# Reading an antibody interface on a DUF3107 protein

The binder covered a surface of strands and adjoining loops on a DUF3107 domain-containing protein from Actinomycetota. This surface offered a hydrophobic patch, exposed backbone groups and scattered charges.

Target sequence: MEVRIGVQHSPRELSLETKESQDAVLQAFKDAGTGDGLLALSDDRGRSVVVPVEKVLYLEFSGDGARRVGFGES

Starting antibody Fv: VH: EVQLVESGGGLVQPGGSLRLSCATSGFTFSDYHMSWVRQPPGKALEWLGFIRSKAYGETTEYSASVKGRFSISRDNSQSILYLQMNTLRAEDSATYYCARENVKKGYIDYWGQGTSVTVSS VL: DIVMTQSPSSLAVSAGEKVTMSCKSSQSLYSDRSIGYYLAWYQQKPGQSPKLLIYWASYRYSGVPDRFTGSGSGTDFTLTINGVQAEDLAVYYCKQHYEGNTFGGGTKLELK

This is the structural model for those sequences.
């Protein structure tokens, strides 16, 4: 599954291929918000992909068309 | 309680071989990358290599200093990490630490007590 | 591969003083995969195994006192101890894991 990460004040998205499900990635984001504040994922080669949750604008998941979960608006 | 316990250290002659073991408990061993780090007496830490978790195919990577001579393996059913050391040299004399790496953040969060290896004639 | 250079090799300070030590990498630890730096700091007290202090350049590991602060970016990283205590006597190592894995040579902290 491909995950694209929109980053505050960045001209480019981060992207990774991951073995984790969409629900697992969203749970990791939620857990980071009550933890150290870092969204931490592993790509399909086991490399670290780490982003401060405060800088995440959206997560976009492949597989069902353009699916995007936005953050930062109350 | 996370525990990492190294064993198998000792005195060995140059050119010899030695196998170190690390018995682990208190965590789901197969979920973690595991590494070996050594420290010669009075000198700096040196990362030697690691073996990835089960989910990432248990692939290995090595530092240039030991690549081709050392190999790392794991037994996930017994929760044991291994280091096979071949063609040992005097400069391989050190305390060898077993270490647990966080898969996603890449830091080492737990270390064993170490086992001593001395390569001497 | 990436060389990590720590300075000074040793230093002595009085209890309660602020201590700053340097870790420099031979190439940037910033990654196109992440936002942040693949750098950690470890503390090794005499006769003990190392312990994690700081990860991702500036994040304190659980249980690490607030007097320890990691900072820096790119190739230049700093560990600061605000108000050194006797139990802080140790060798401090930085380690990168951006490409390969490399420790620095260590900085030995002593009290006057």
């Amino acid at each position: 599954m491909e995950v694209r990460i929109g980053v505050q004040h960045s001209p480019r998205e981060l992207s990774l291929e991951t073995k984790e499900s969409q629900d697992a990635v969203l749970q990791a984001f939620k857990d980071a918000g009550t933890g150290d504040g870092l969204l931490a994922l592993s790509d399909d080669r086991g490399r670290s992909v780490v982003v401060p949750v405060e800088k995440v604008l959206y997560l976009e998941f492949s597989g069902d068309g353009a699916r995007r979960v936005g953050f930062g608006e109350s | 309680e996370v525990q990492l316990v190294e064993s198998g250290g000792g005195l060995v002659q140059p050119g010899g071989s030695l196998r170190l073991s690390c018995a682990t408990s208190g965590f789901t061993f197969s979920d973690y990358h595991m590494s070996w780090v050594r420290q010669p007496p009075g000198k700096a830490l040196e990362w030697l290599g690691f073996i990835r978790s089960k989910a990432y195919g248990e692939t290995t990577e090595y530092s240039a200093s030991v690549k081709g001579r050392f190999s790392i393996s794991r037994d996930n059913s017994q929760s044991i990490l291994y280091l096979q050391m071949n063609t040992l040299r005097a400069e391989d004399s050190a305390t060898y630490y077993c270490a647990r790496e966080n898969v996603k953040k890449g830091y080492i969060d737990y270390w064993g007590q170490g086992t001593s290896v001395t390569v001497s004639s | 591969d990436i060389v990590m250079t720590q300075s000074p090799s040793s230093l002595a300070v009085s209890a309660g003083e602020k201590v700053t030590m340097s870790c420099k990498s031979s190439q940037s630890l910033y990654s196109d995969r992440s936002i942040g730096y693949y750098l950690a700091w470890y503390q090794q007290k005499p006769g003990q195994s190392p312990k994690l202090l700081i990860y991702w350049a500036s994040y304190r590991y659980s249980g690490v006192p607030d007097r320890f602060t990691g900072s820096g970016s790119g190739t230049d990283f700093t560990l600061t101890i605000n108000g050194v205590q006797a139990e802080d006597l140790a060798v401090y190592y930085c380690k990168q894991h951006y490409e390969g894995n490399t420790f620095g040579g260590g900085t030995k902290l002593e009290l006057k």

All structures and outcomes here were computed predictions, and binding was never measured. Numbering runs sequentially along each chain. Binder residues carry VH or VL, and unprefixed residues belong to the target. Each variant was made from the best design so far, called the parent, which was replaced only when a variant improved on it.

## CDR-H2 and the hydrophobic patch

Predicted affinity following VH Y56F and VL I35D turned out far lower. In CDR-H2, VH Tyr56 had rested against Lys19, Ser42, Asp44 and Gly46. In CDR-L1, VL Ile35 had nestled among Val7, Leu14, Val51 and Pro52. The variant could not be placed reliably. Putting a charge in that hydrophobic patch was plausibly costly, although the mutations were not separated.

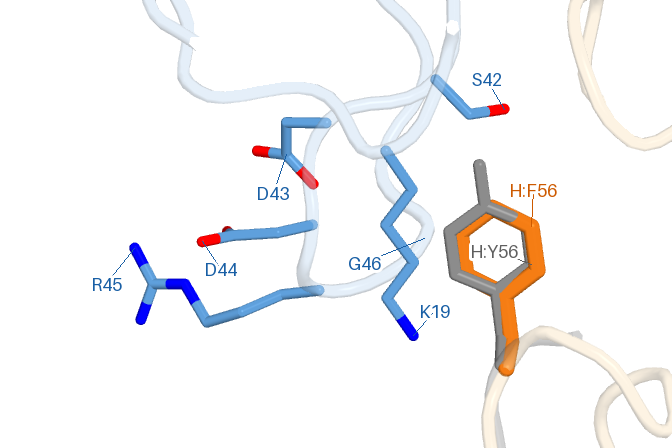
VH Y56F laid onto the parent's pose, with the old side chain gray, the new one orange and target residues, including Lys19 and Asp44, blue. In every panel, a dashed line is a polar contact in that particular model; the text counts only contacts that most of the models share.

VL I35F was predicted to leave the binder holding the target far less tightly. Besides its packing, VL Ile35 had made a backbone hydrogen bond with Val50. Phenylalanine gave no dependable pose, suggesting that the site required the right shape as well as hydrophobicity.

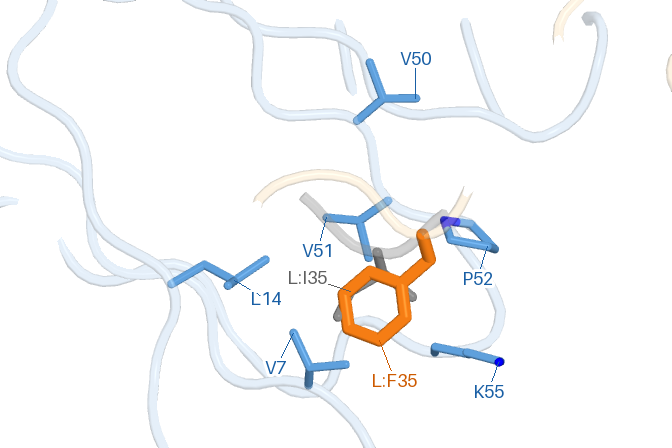
VL I35F among Val7, Leu14, Val50, Val51 and Pro52.

Against the parent, the VL Y59H variant lost on modelled affinity. Both rings at this CDR-L2 position lay against Leu38. The smaller, more polar histidine may have been a poorer partner for leucine.

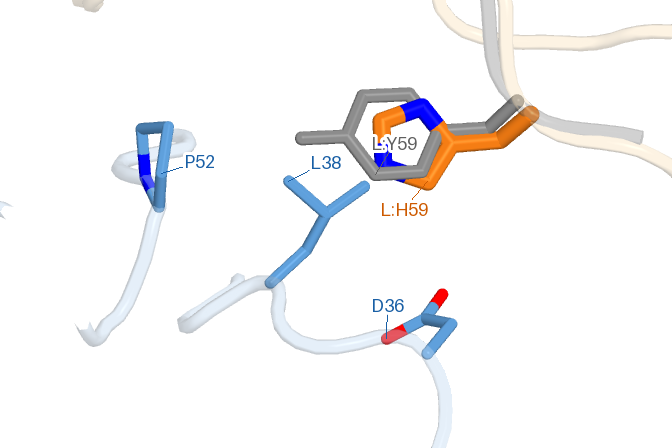
VL Y59H with Asp36, Leu38 and Pro52.

## The target backbone from Ser42 to Val50

Computed affinity following VH V103I was essentially unchanged. The CDR-H3 valine had hydrogen-bonded to Ser42 through its backbone, whereas isoleucine only grazed Ser42, Gly46 and Ser48. The extra carbon apparently found little to fill.

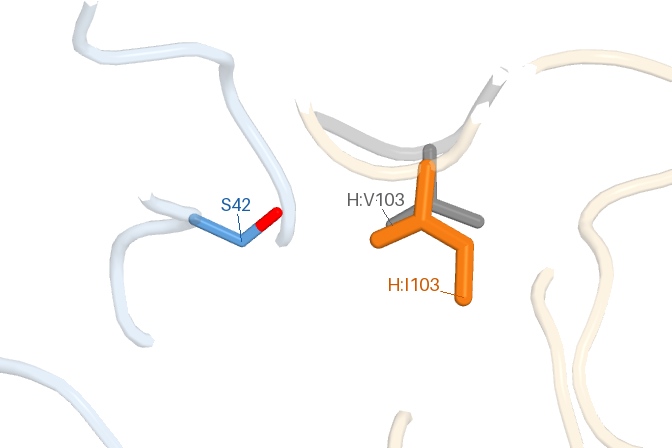
VH V103I beside Ser42.

In the model, VL Y38M left the binder bound about as tightly. The CDR-L1 tyrosine had hydrogen-bonded to the Ser48 backbone, while methionine made no lasting contact. CDR-H2 also lost hydrogen bonds to Arg45 and Lys19 and packing against Asp44. The contacts did not explain why this cost so little.

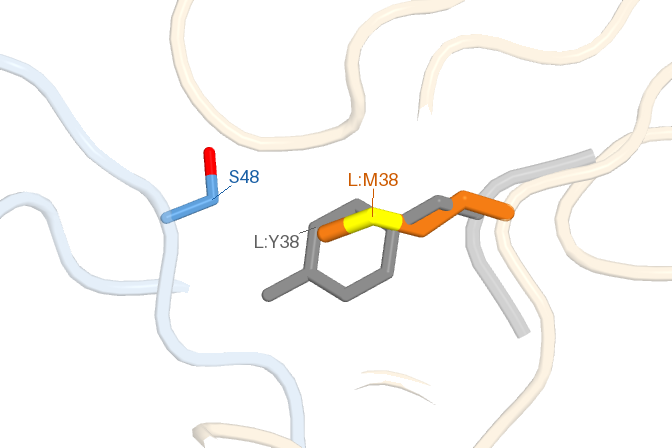
VL Y38M beside Ser48.

The VL S34Y variant lost heavily to the parent on predicted affinity. The CDR-L1 serine had sat against Val50 and hydrogen-bonded to its backbone. No trustworthy pose emerged with tyrosine, whose ring was probably too large for so close an approach.

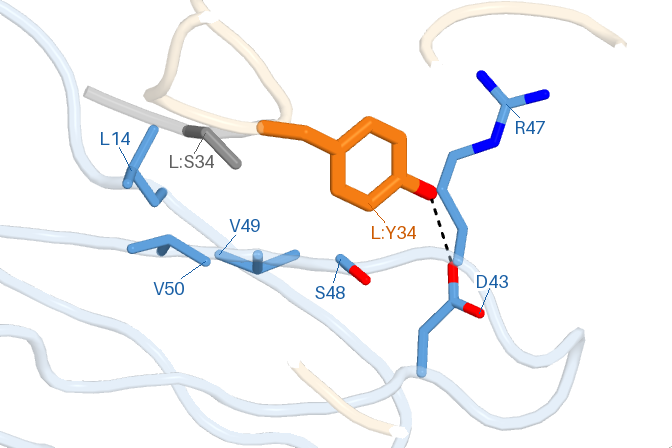
VL S34Y with Leu14, Ser48, Val49 and Val50.

## The VL loops and their neighbours

Modelled affinity following VL Y98L turned out higher, and this variant became the parent. Neither residue at this CDR-L3 position touched the target consistently. Elsewhere, VL Asp32 gained a salt bridge with Arg12, and VH Arg52 lost its hydrogen bond to the Arg45 backbone. The benefit was presumably indirect, perhaps through a shift in neighbouring loops.

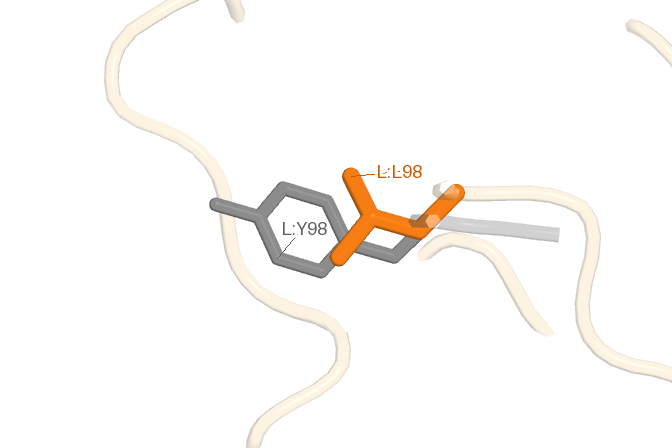
VL Y98L, with no target residue near enough to draw.

Together, VL Y38G and VL Y59F were predicted to loosen binding. Glycine gave up the tyrosine's packing and hydrogen bond at Ser48, while phenylalanine stayed against Leu38. The salt bridge from VL Asp32 to Arg12 also disappeared. Either mutation could have been responsible.

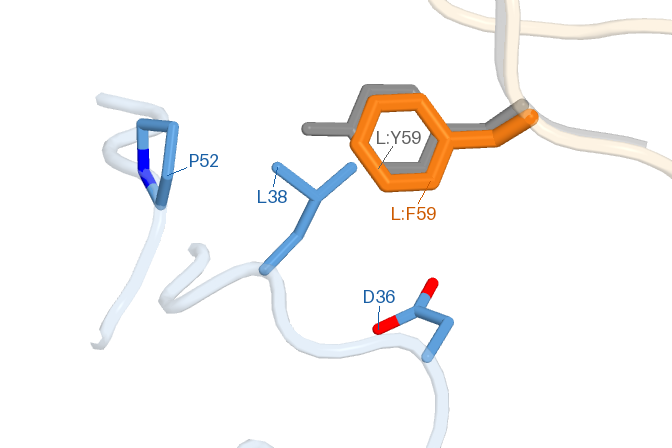
VL Y59F with Asp36, Leu38 and Pro52.

Against the parent, the variant with VH A55W and VL Y59W lost by a wide margin on computed affinity. VH Ala55 in CDR-H2 had only brushed Lys19, and VL Tyr59 had leaned on Leu38. The new complex was too uncertain to interpret, though either bulky tryptophan might have crowded the interface.

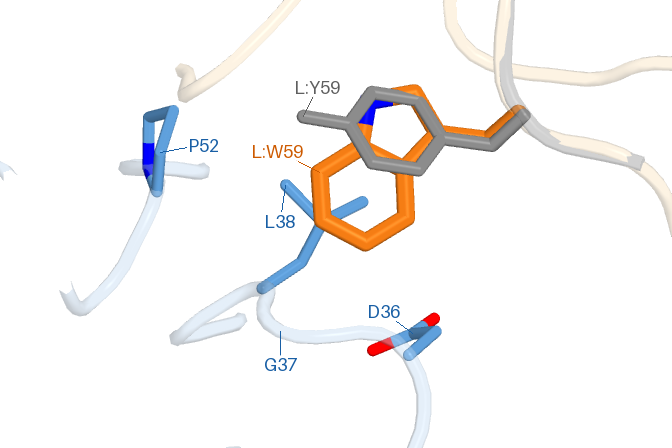
VL Y59W laid onto the parent's pose, near Asp36, Gly37, Leu38 and Pro52.

Predicted affinity following VL D32N and VL Y55D fell steeply. VL Asp32 in CDR-L1 had paired with Arg12, while the framework residue VL Tyr55 had hydrogen-bonded to Asp36 and packed against it and Leu38. No reliable pose remained. Neutralizing the partner of Arg12, removing a ring and setting an acid beside Asp36 could each have contributed.

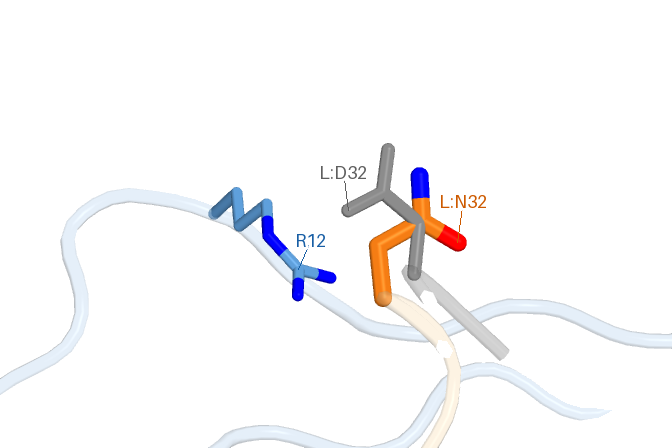
VL D32N laid onto the parent's pose, beside Arg12.

## Around Gly46, Arg12 and Asp36

VH H33F with VL Y30S was predicted to tighten binding, and both mutations were carried forward. In CDR-H1, phenylalanine settled against Gly46, which histidine had scarcely reached. In CDR-L1, serine gave up the tyrosine's hydrogen bond to Arg12. VH Arg52 regained its bond to Arg45, and VH Val103 gained contacts with Gly46 and Ser48. Glycine leaves backbone exposed for a ring to cover, which may have helped, but neither mutation was tested alone.

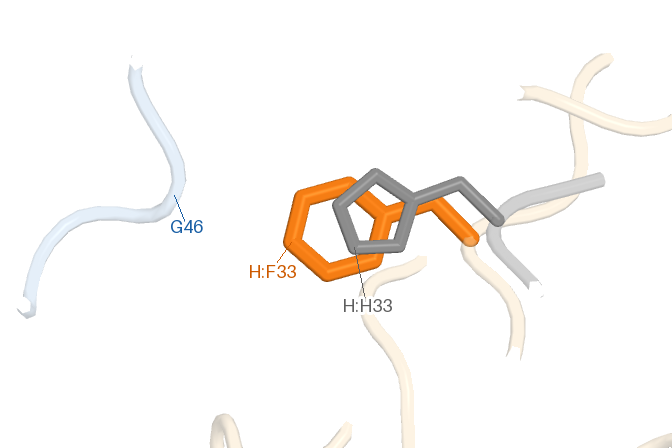
VH H33F beside Gly46.

Against this new parent, the VL D32F variant roughly tied on modelled affinity. By now the aspartate only skimmed Arg12 and Leu14, so there was apparently little to lose. Phenylalanine hydrogen-bonded to Arg12 through its backbone, an interaction that needs no ring.

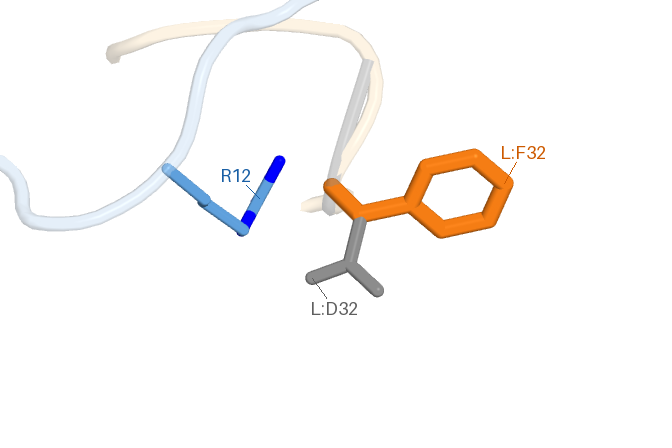
VL D32F beside Arg12.

Computed affinity following VL Y55F stayed about the same. The hydrogen bond to Asp36 vanished with the hydroxyl, but packing against Asp36 and Leu38 survived. The ring therefore seemed the more useful part of this tyrosine.

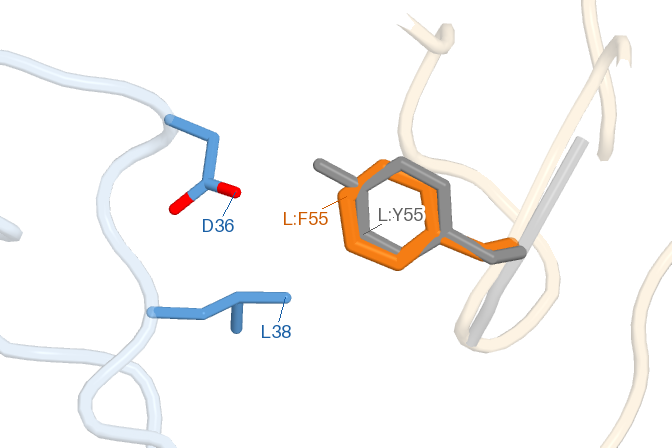
VL Y55F with Asp36 and Leu38.

VH Y56H was expected to leave binding about as tight. Tyrosine had touched Lys19 and Asp44 through Gly46, and had hydrogen-bonded to Ser42 and the Asp43 backbone. Histidine kept only the Asp43 bond and Gly46 packing. A new bond from VL Ser34 to the Ser48 backbone may have compensated.

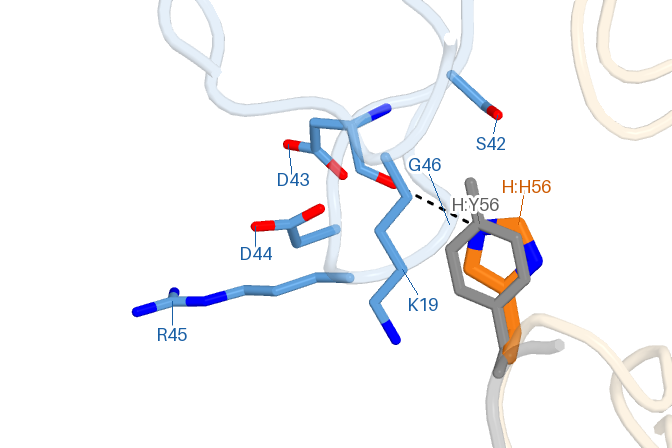
VH Y56H with Lys19 and Ser42 through Gly46.

## Arg47 and the surface under CDR-H3

The variant with VH F33S and VL R33F lost to the parent on predicted affinity. Serine abandoned the packing against Gly46. In CDR-L1, phenylalanine lay against Arg47 as arginine had, without the like charge. VH Tyr56 lost its Lys19 contact and both hydrogen bonds, though it now packed against Ser42. Uncovering Gly46 was a plausible cause, but was not isolated.

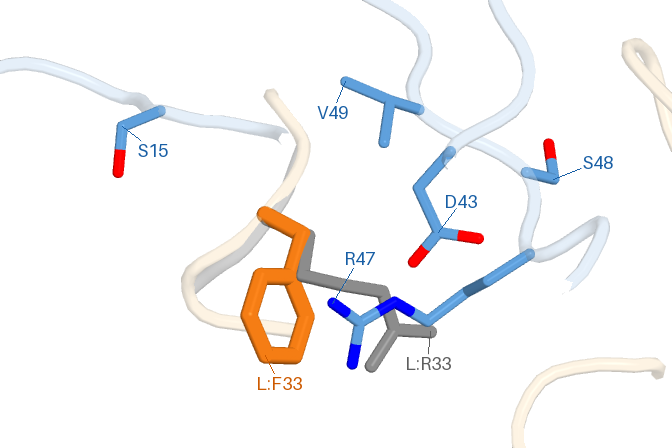
VL R33F with Asp43, Arg47 and Val49.

Modelled affinity following VH K105E turned out far lower. The CDR-H3 lysine had formed a salt bridge with Asp36. Glutamate kept the packing against Ala40 but put a negative charge beside that aspartate. Some other VH contacts shifted, yet trading attraction for repulsion was the likeliest explanation.

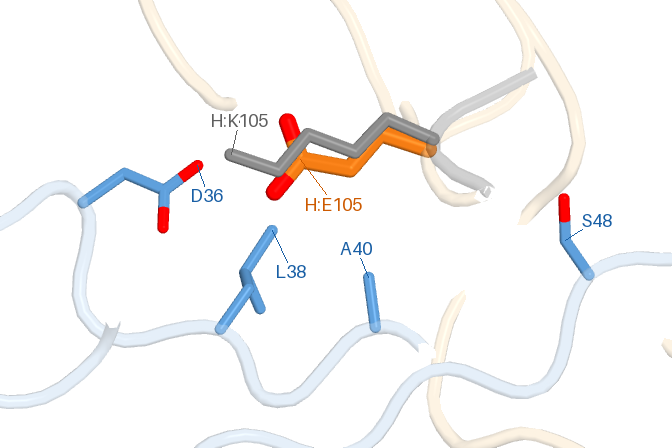
VH K105E with Asp36, Leu38, Ala40 and Ser48.

By prediction, VL R33W left the binder holding on about as tightly. Tryptophan removed the like charge beside Arg47, kept that packing and reached Val49. Both it and VL Ser34 gained hydrogen bonds to the Ser48 backbone. These added contacts brought no evident benefit.

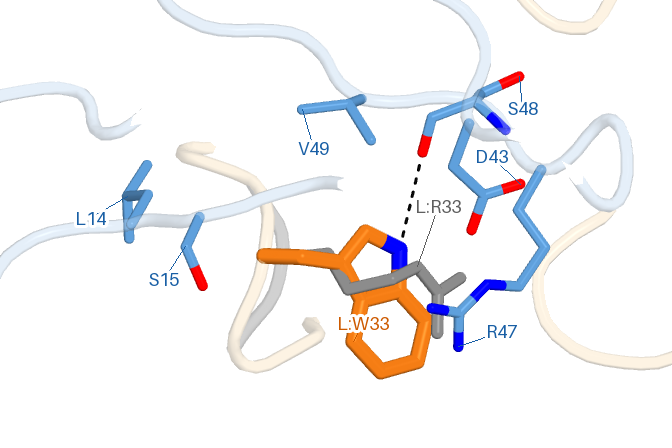
VL R33W with Arg47, Ser48 and Val49.

Against the parent, the VH G106E variant won on computed affinity and was kept. The CDR-H3 glycine had hardly met Ser48, whereas glutamate packed against it and formed a hydrogen bond. VL Arg33 also gained a salt bridge with Asp43. These gains apparently outweighed lost contacts between VH Tyr56 and Ser42, VH Val103 and Gly46, and VH Lys104 and Leu41.

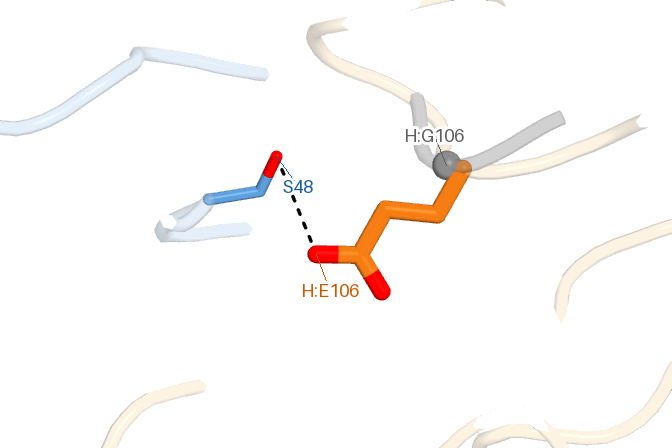
VH G106E beside Ser48.

## The whole interface

The best design carried VH H33F, VH G106E, VL Y30S and VL Y98L. Its interface was modelled with confidence, and its predicted affinity was far above that of the starting Fv.

Final sequence: VH: EVQLVESGGGLVQPGGSLRLSCATSGFTFSDYFMSWVRQPPGKALEWLGFIRSKAYGETTEYSASVKGRFSISRDNSQSILYLQMNTLRAEDSATYYCARENVKKEYIDYWGQGTSVTVSS VL: DIVMTQSPSSLAVSAGEKVTMSCKSSQSLSSDRSIGYYLAWYQQKPGQSPKLLIYWASYRYSGVPDRFTGSGSGTDFTLTINGVQAEDLAVYYCKQHLEGNTFGGGTKLELK

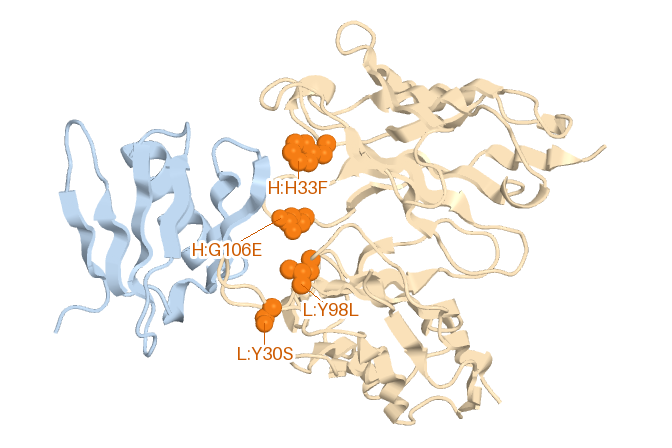
The final complex, with the target pale blue, the binder pale orange and side chains that differ from the start as orange spheres.

On the hydrophobic side, the predictions favored a close fit: VL Ile35 against Val7, Val51 and Pro52, and small VL Ser34 at Val50. Aromatic rings at VL positions 55, 56 and 59 covered Leu38, with the VL Tyr55 hydroxyl dispensable. Away from direct contact, leucine was preferred to tyrosine at VL position 98.

In VH, they favored a positive charge at 105 facing Asp36, and glutamate at 106 reaching Ser48. The best design also paired VH Lys104 with Glu20 and laid VH Phe33 over Gly46, though neither was tested alone. The predictions argued against an acid facing Asp36, bulk at VL position 34, and an aromatic ring or, probably, a charge at VL position 35.